An asparagine on one strand of bacterial pyrimidine/purine nucleoside phosphorylase marked the site, meeting the CDR2 loop of a nanobody through both hydrogen bonds and packing. All structures and binding outcomes described here were predicted by a model, and none was measured.

Target sequence: MSQFTNVAITKEANIYFDGNVTSRSVHFADGTKKTLGIMLPGDYEFNTGAKELMEILSGDLEIQLVGEEWRKISAGESFEVPANSSFKLKIYKITDYCCSFLG

Starting nanobody: QVQLVETGGGLVQPGGSLRLSCTASGFTLSDYSMNWVRQAPGKGLEWLSGIDVVNGGTYYVDSVKGRFTISRDNAKNTLYLQMNSLQPDDTAVYFCARGRPGRHFSLPGIDYWGQGTQVTVSS

Predicted starting complex, target first:
């Protein structure tokens, strides 16, 4: 059972790449924020300001961090992205994710 | 009332630099994804750069990567575009543009535009 309780949700969706990547922002009482989203199959590049934790709830993908090789990420796995950096994704299946912003 | 006012354009020689400023009023700039867009003479709009409200990440079209830098000063409610190594092909009107809530780095997602500032790169 995976759920957040006692949160505020921003009703407007975050829309990236013509709708191929979407999310909703979730706001916690302690002031922290996460996003819950969907990525459709495709190749994407995202840049970070804040450090991020990406948790993959379902899907099939590869990630490349700056200066690193591509590596496979399966459902139930997670990865971190440094602040002020970037990461590339190859999404093979519809991917369900949670992103946390670690500062 | 939402307003975006660009300044800092002008005439510069090839290889030169300019810094554009966009002062926002009627909204808090850091609550929105913000964009720079340009229109060269006789051409359509070209999205150049943006800063993502969700995580603060910055993005650039390939033709300006490494030469242009987007930034903001939240205390002044101002967005900046530092433009280095300018070339004649950079000649255009440059617009500051606000993305609708949840819309990131797309022309159809823009809801408010500044009036633009002219940048001319010529020897």
């Amino acid at each position: 059972m995976s759920q957040f309780t006692n949160v505020a949700i921003t009703k407007e969706a975050n829309i990236y790449f013509d709708g191929n990547v979407t999310s909703r922002s979730v706001h916690f009482a302690d002031g922290t924020k996460k996003t819950l989203g969907i990525m459709l199959p495709g190749d994407y590049e995202f840049n970070t300001g804040a450090k991020e934790l990406m948790e993959i709830l379902s899907g099939d993908l590869e990630i490349q961090l700056v200066g690193e090789e591509w590596r496979k990420i399966s459902a139930g796995e997670s990865f971190e992205v440094p602040a002020n950096s970037s990461f590339k994704l190859k999404i093979y299946k519809i991917t369900d994710y949670c992103c946390s912003f670690l500062g | 009332q939402v307003q975006l006012v660009e300044t800092g354009g002008g005439l510069v020689q090839p290889g030169g630099s300019l810094r554009l400023s966009c002062t926002a009023s009627g909204f808090t700039l850091s609550d929105y994804s913000m964009n720079w867009v340009r229109q060269a003479p006789g051409k359509g709009l070209e999205w150049l750069s943006g800063i993502d409200v969700v995580n603060g990440g910055t993005y650039y079209v390939d033709s300006v990567k490494g030469r242009f830098t987007i930034s903001r000063d939240n205390a002044k409610n101002t967005l900046y575009l530092q433009m280095n190594s300018l070339q004649p092909d950079d000649t255009a009107v440059y617009f500051c543009a606000r993305g609708r809530p949840g819309r990131h780095f797309s022309l159809p997602g823009i809801d408010y535009w500044g009036q633009g500032t002219q940048v001319t790169v010529s020897s």

Residues are numbered sequentially along each chain, not by an antibody scheme. At the start, that asparagine, target Asn47, contacted binder Asn55, Thr58 and Tyr59. Elsewhere in CDR2, Asp52 met target Tyr16, and Val54 met target Lys33 and Phe101. In CDR3, Pro101, Gly102 and His104 lay along the target stretch from Glu12 to Tyr16.

## Step 1: positions 52 and 102

With p.Asp52Asn in CDR2 and p.Gly102Lys in CDR3, the nanobody was predicted to bind far worse than the starting design. Asp52 had hydrogen-bonded to and rested against target Tyr16, while Gly102 had shared a backbone hydrogen bond with target Ile15. The variant could not be placed reliably, and neither edit could be blamed individually.

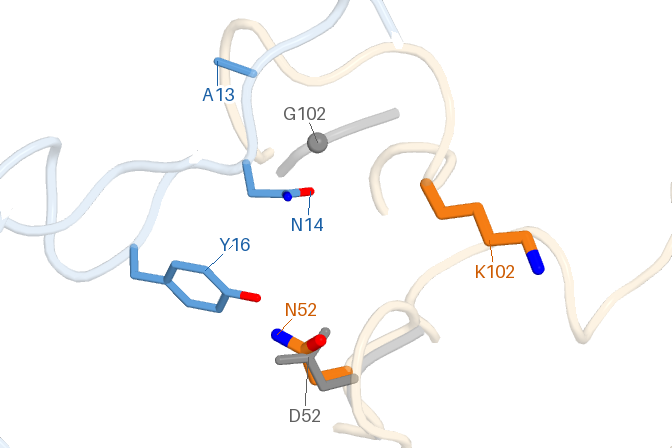
The p.Asp52Asn and p.Gly102Lys variant is laid onto the earlier pose, with old side chains gray, new ones orange, and target Ala13, Asn14 and Tyr16 blue. Dashes in these pictures mark polar contacts in a single prediction; the discussion ignores those that don't recur across predictions.

## Step 2: position 55

After p.Asn55Met in CDR2, the modelled interface deteriorated. Asn55 had hydrogen-bonded to target Glu52 and the backbone of Asn47, Gly49 and Ala50, and leaned on Phe101. Methionine instead lay against target Tyr16 and Phe46. Contacts shifted elsewhere too, including a new salt bridge from binder Lys65 to target Glu45, but apparently could not replace the polar network.

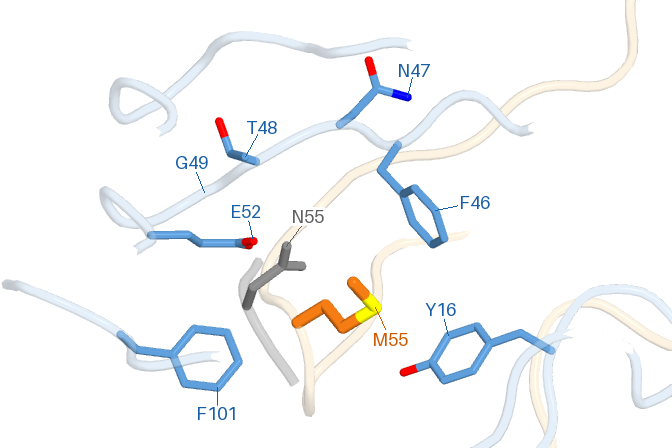
The edit p.Asn55Met is shown with target Tyr16, Phe46, Asn47, Glu52 and Phe101.

## Step 3: positions 53 and 55

The CDR2 pair p.Val53Gly and p.Asn55Asp greatly underperformed the starting design in silico. Val53 had only grazed target Lys33, whereas Asn55 had bonded to target Glu52. An aspartate there might repel the glutamate, but no dependable pose emerged, and this step did not separate the edits.

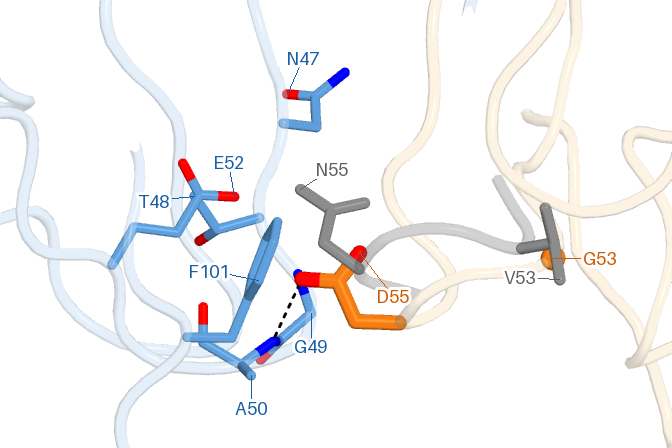
The edits p.Asn55Asp and p.Val53Gly appear with target Asn47, Gly49, Ala50, Glu52 and Phe101.

## Step 4: positions 52 and 56

Combining p.Asp52Leu and p.Gly56Ile in CDR2 made predicted binding far worse. Leucine could not supply the aspartate's hydrogen bond to target Tyr16, and isoleucine added bulk where glycine had brushed target Gly49. Either could have mattered, but the variant's position on the target was too uncertain to tell.

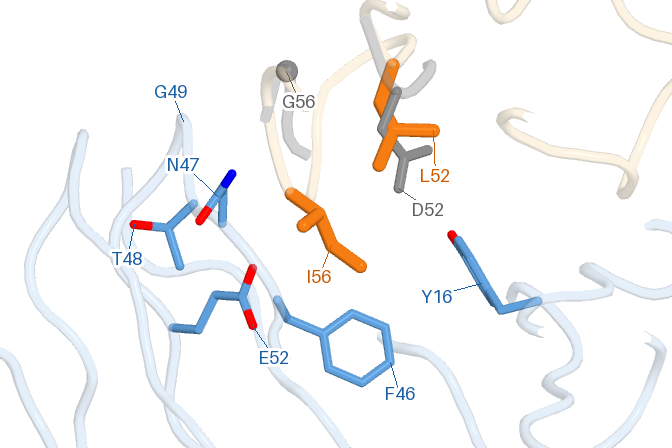
The p.Gly56Ile and p.Asp52Leu variant is overlaid on the earlier pose beside target Tyr16, Asn47, Thr48 and Gly49.

## Step 5: position 58

The modelled interface improved with p.Thr58Ile in CDR2, and this variant became the best design so far. Both residues hydrogen-bonded to target Asn47 through their backbone, so the contacts did not explain the gain. Isoleucine kept threonine's branch at the beta carbon while dropping its hydroxyl, which may have suited the nanobody's own structure.

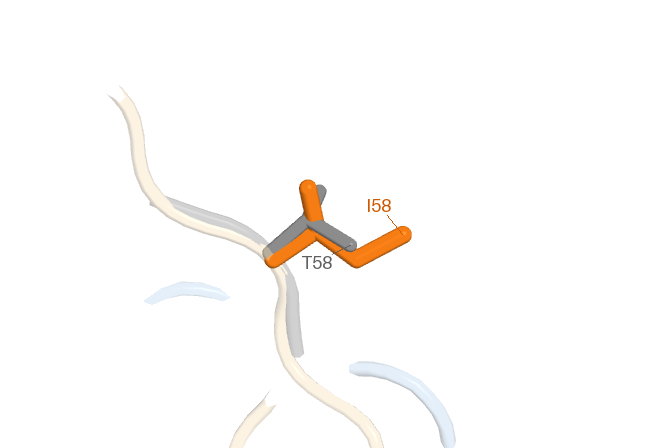
The edit p.Thr58Ile is shown with no target residue close enough to draw.

## Step 6: position 106

A variant adding p.Ser106Glu in CDR3 outperformed the best design so far in silico and replaced it. Neither serine nor glutamate made lasting contact with the target, leaving the gain without a direct explanation. Ile58 and Glu106 were both carried forward.

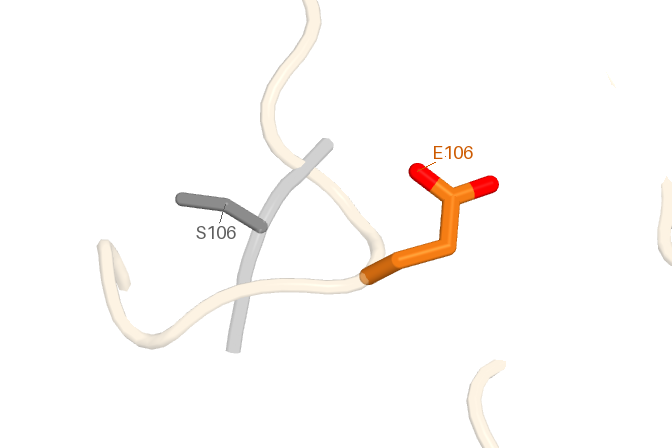
The edit p.Ser106Glu appears with no target residue in drawing range.

## Step 7: position 59

With p.Tyr59Leu in CDR2, the modelled interface deteriorated sharply. Tyrosine had rested against target Asn47 and hydrogen-bonded to its backbone, whereas leucine scarcely reached it. A shorter side chain with neither ring nor hydroxyl probably could not fill either role.

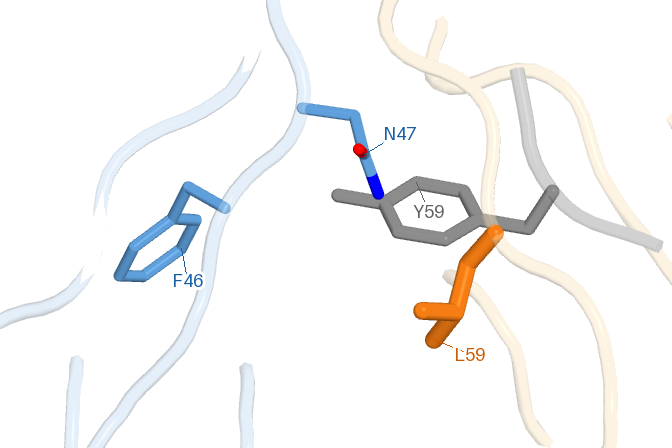
The edit p.Tyr59Leu is shown beside target Phe46 and Asn47.

## Step 8: position 53

On its own, p.Val53Gly left predicted binding about the same and was not kept. Glycine, like valine, only grazed target Lys33, suggesting that this side chain contributed little. That pointed toward Asp55 as the problem in step 3, although the background design differed.

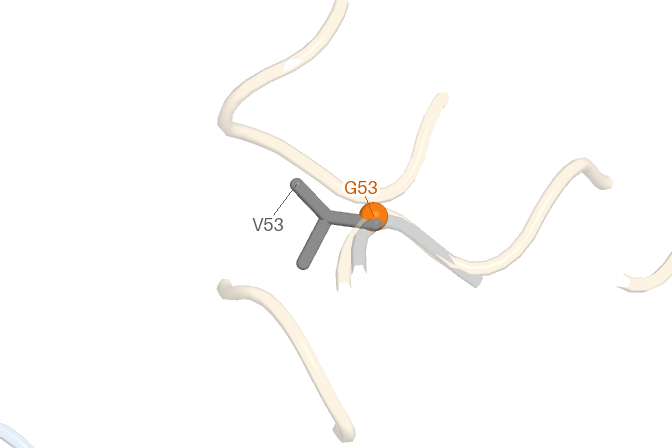
The edit p.Val53Gly is shown with no target residue near enough to include.

## Step 9: positions 53 and 59

Together, p.Val53Ile and p.Tyr59Asn underperformed the best design so far by a wide margin in silico. No trustworthy pose was found. Losing the tyrosine's hold on target Asn47 seemed the likelier cause, given step 7, but an effect of the larger residue at binder position 53 could not be excluded.

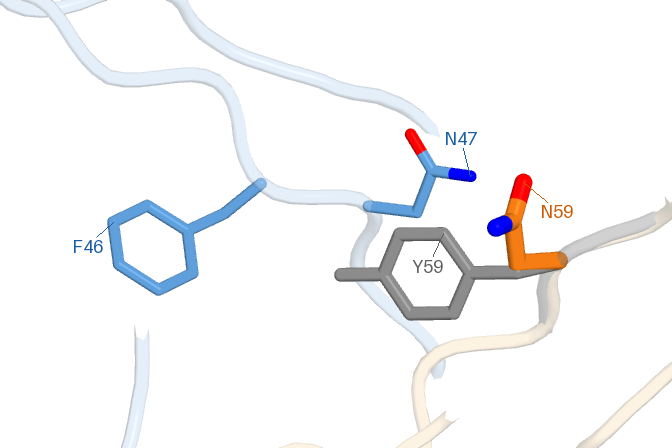
The edit p.Tyr59Asn is laid onto the earlier pose near target Phe46 and Asn47.

## Step 10: position 57

The CDR2 edit p.Gly57Ser gave a nanobody predicted to bind far worse. Glycine had lightly touched target Asn47, Thr48 and Gly49. Serine pressed against Asn47 and Thr48, but binder Asn55 lost its backbone hydrogen bonds to target Gly49 and Ala50. Even a small side chain here apparently disturbed the fit of the neighboring loop backbone.

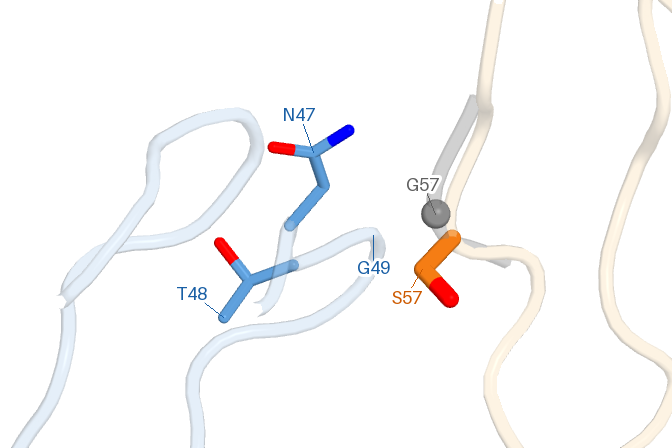
The edit p.Gly57Ser appears with target Asn47, Thr48 and Gly49.

## Step 11: position 54

Predicted binding worsened with p.Val54Glu in CDR2. Glutamate kept valine's packing against target Asn14 and its backbone bond to target Lys33. It also gained a hydrogen bond to target Ser25 and a salt bridge with Lys33, but lost contact with target Phe101. The new polar contacts may not have repaid the cost of stripping water from a charged group.

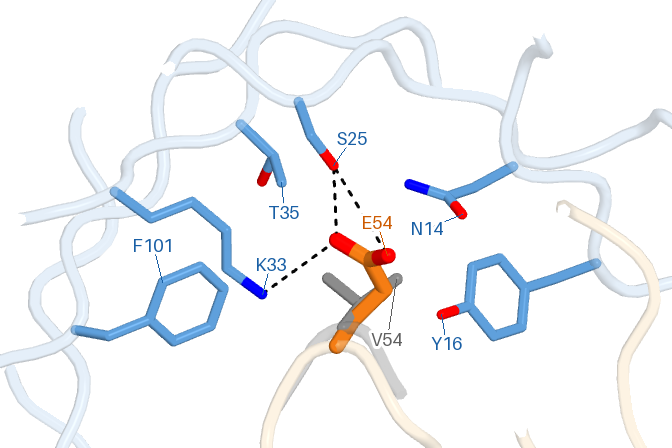
The edit p.Val54Glu is shown among target Asn14, Ser25, Lys33 and Phe101.

## Step 12: position 59

The p.Tyr59Arg variant fell far short of the best design so far in silico. Its placement on the target was unreliable, so no new contacts could be read. Arginine offered length and hydrogen-bond donors, but its flexible, charged chain presumably could not mimic the tyrosine ring against target Asn47.

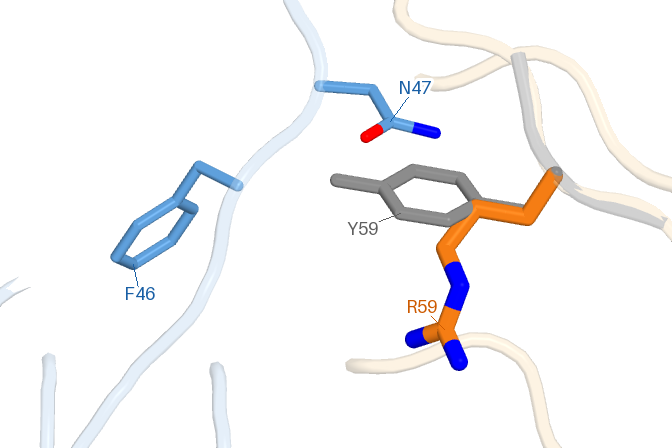
The edit p.Tyr59Arg is overlaid on the earlier pose beside target Phe46 and Asn47.

## Step 13: position 58

Following p.Ile58Asn, the modelled interface deteriorated greatly. The backbone bond to target Asn47 survived, and binder Tyr59 even gained packing against target Phe46, so the contacts did not account for the loss. Unlike threonine and isoleucine, asparagine lacked a beta branch, which may have helped keep this backbone extended.

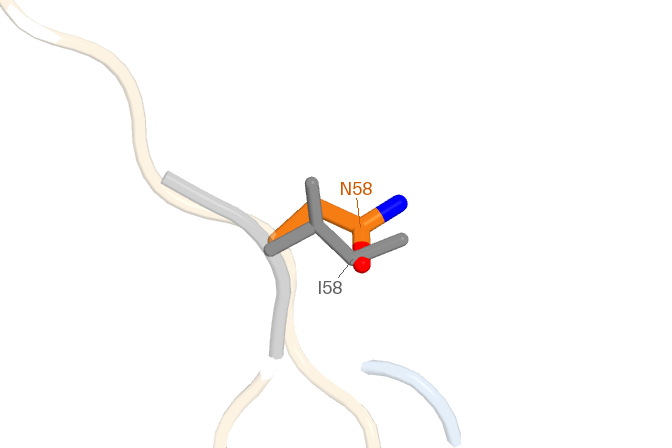
The edit p.Ile58Asn appears with no target residue close enough to draw.

## Step 14: position 59

With p.Tyr59Met, the nanobody was predicted to bind worse. Methionine made only glancing contact with target Asn47 and lost the hydrogen bond to its backbone. The setback was smaller than with leucine, a difference their similar contacts did not explain.

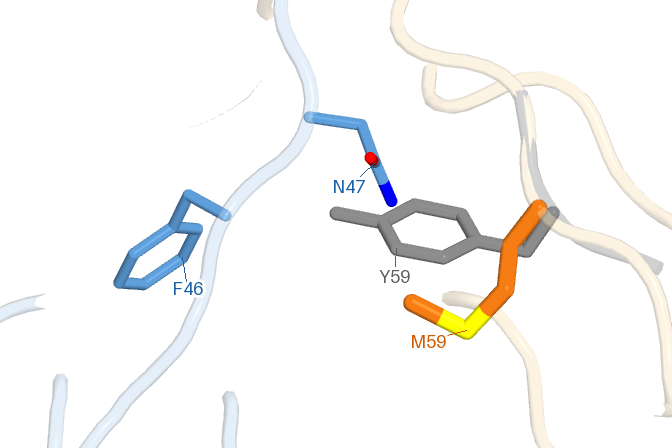
The edit p.Tyr59Met is shown next to target Phe46 and Asn47.

## Step 15: positions 59 and 107

The pairing of p.Tyr59Phe in CDR2 with p.Leu107Tyr in CDR3 underperformed in silico. Phenylalanine preserved the packing against target Asn47 but had no hydroxyl to bond to its backbone. Binder position 107 made no persistent target contact before or after, while binder Arg100 gained contact with target Glu12. The missing hydroxyl was a plausible cause, though it was not tested alone.

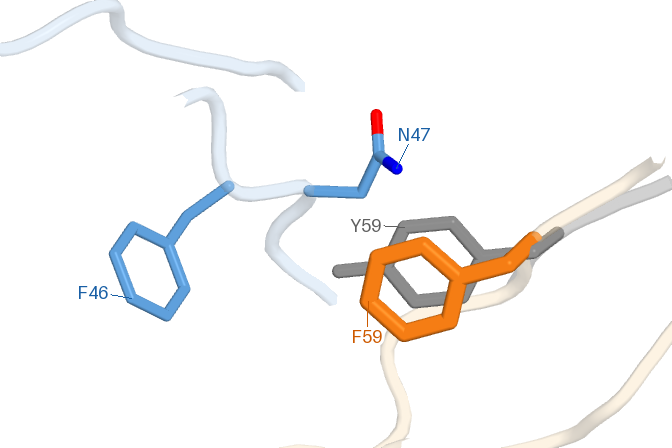
The edit p.Tyr59Phe appears beside target Phe46 and Asn47.

## Step 16: position 55

Made alone, p.Asn55Asp left the nanobody predicted to bind far worse. Aspartate retained the backbone bonds to target Gly49 and Ala50 and the packing against Phe101. However, it lost the hydrogen bonds to target Asn47 and Glu52 and put a negative charge beside that glutamate. With shape nearly unchanged, the likely causes were repulsion and the loss of the amide as a hydrogen-bond donor.

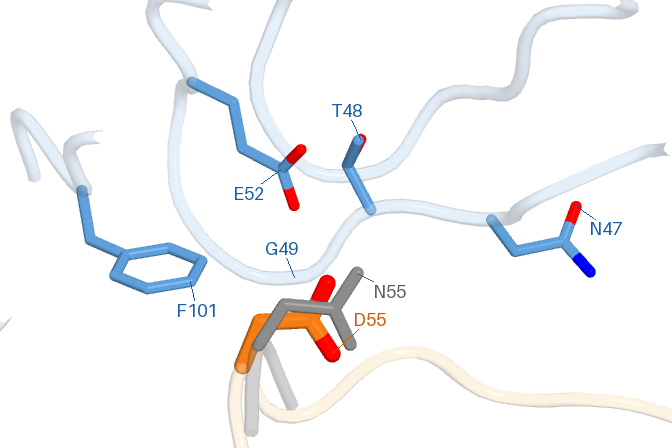
The edit p.Asn55Asp is shown with target Asn47, Gly49, Glu52 and Phe101.

## Step 17: position 58

The modelled interface held steady with p.Ile58Val, and isoleucine was retained. The backbone bond to target Asn47 again persisted. Valine matching isoleucine, with threonine and asparagine behind, suggested a preference for a nonpolar, beta-branched residue.

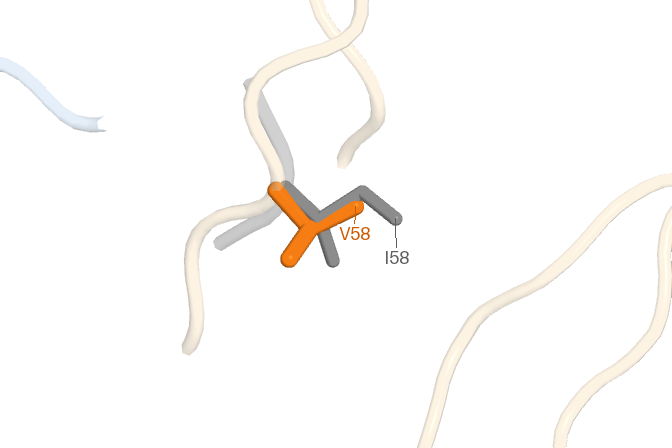
The edit p.Ile58Val is shown with no target residue in drawing range.

## Step 18: positions 53 and 99

A variant with p.Val53Gly in CDR2 and p.Gly99Ala in CDR3 far outperformed the best design so far in silico, and both edits were kept. Gly53 still only brushed target Lys33, and Ala99, like the glycine before it, had no stable target contact. Elsewhere, binder His104 gained a hydrogen bond to the backbone of target Ile15, and binder Val54 lost its packing against target Phe101. Since p.Val53Gly alone had been neutral, the gain probably required Ala99, alone or in concert with Gly53, perhaps because alanine restrained CDR3.

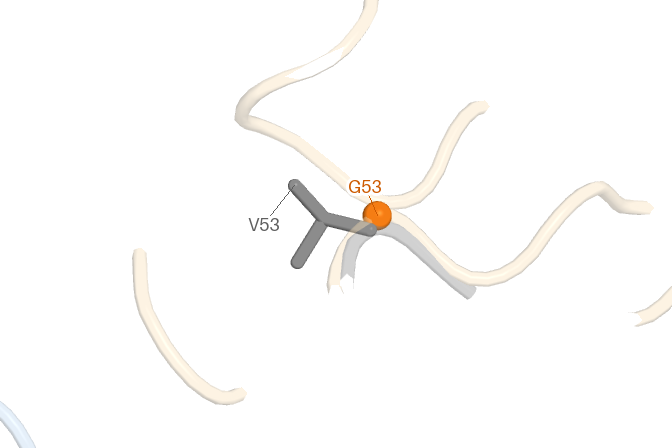
The edit p.Val53Gly appears with no target residue near enough to draw.

## Step 19: position 99

Predicted binding was essentially unchanged by p.Ala99Asn, so alanine stayed. Asparagine likewise made no lasting target contact. Binder His104 lost its bond to target Ile15 at no evident cost, which argued against that bond alone explaining the previous gain. What mattered may have been having a residue less flexible than glycine at position 99.

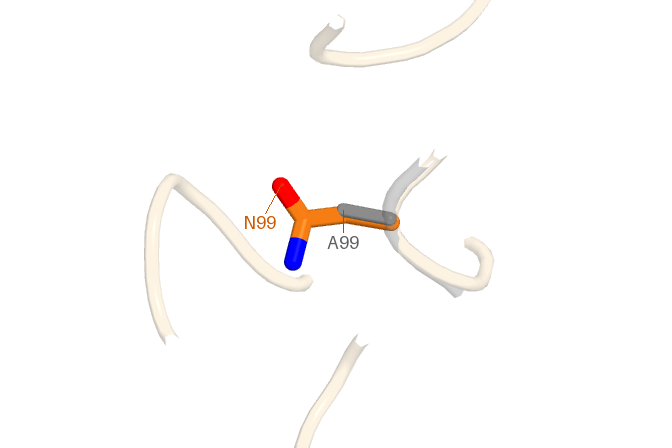
The edit p.Ala99Asn is shown with no target residue close enough to include.

## What the predictions favored

The best design overall came from step 18. It carried p.Val53Gly, p.Thr58Ile, p.Gly99Ala and p.Ser106Glu, had a confidently modelled interface, and was predicted to bind far better than the starting nanobody.

Final nanobody: QVQLVETGGGLVQPGGSLRLSCTASGFTLSDYSMNWVRQAPGKGLEWLSGIDGVNGGIYYVDSVKGRFTISRDNAKNTLYLQMNSLQPDDTAVYFCARARPGRHFELPGIDYWGQGTQVTVSS

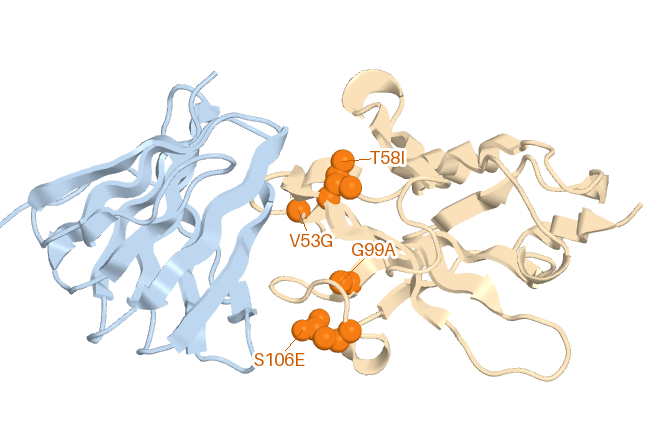
The whole final complex is shown with the target pale blue, the binder pale orange, and side chains that differ from the start as orange spheres.

The predictions favored a binder that preserved its CDR2 contacts around target Asn47. Binder position 55 needed asparagine's neutral amide to bond with target Glu52 and the Asn47 backbone, and position 59 did best with tyrosine's ring and hydroxyl. Glycine was preferred to serine at 57, and nonpolar valine to glutamate at 54. Binder Asp52 held target Tyr16, while binder Pro101 through His104 met target Glu12, Ile15 and Tyr16, although none of these binder residues was edited alone.

The predicted gains came from side chains with little or no target contact: a nonpolar, beta-branched residue at 58, glutamate at 106, and alanine or asparagine at 99 alongside glycine at 53. The predictions disfavored placing negative charge beside target Glu52, crowding the CDR2 backbone near target Gly49, and trading the hydrogen bonds of binder Asn55 or Tyr59 for nonpolar contact alone.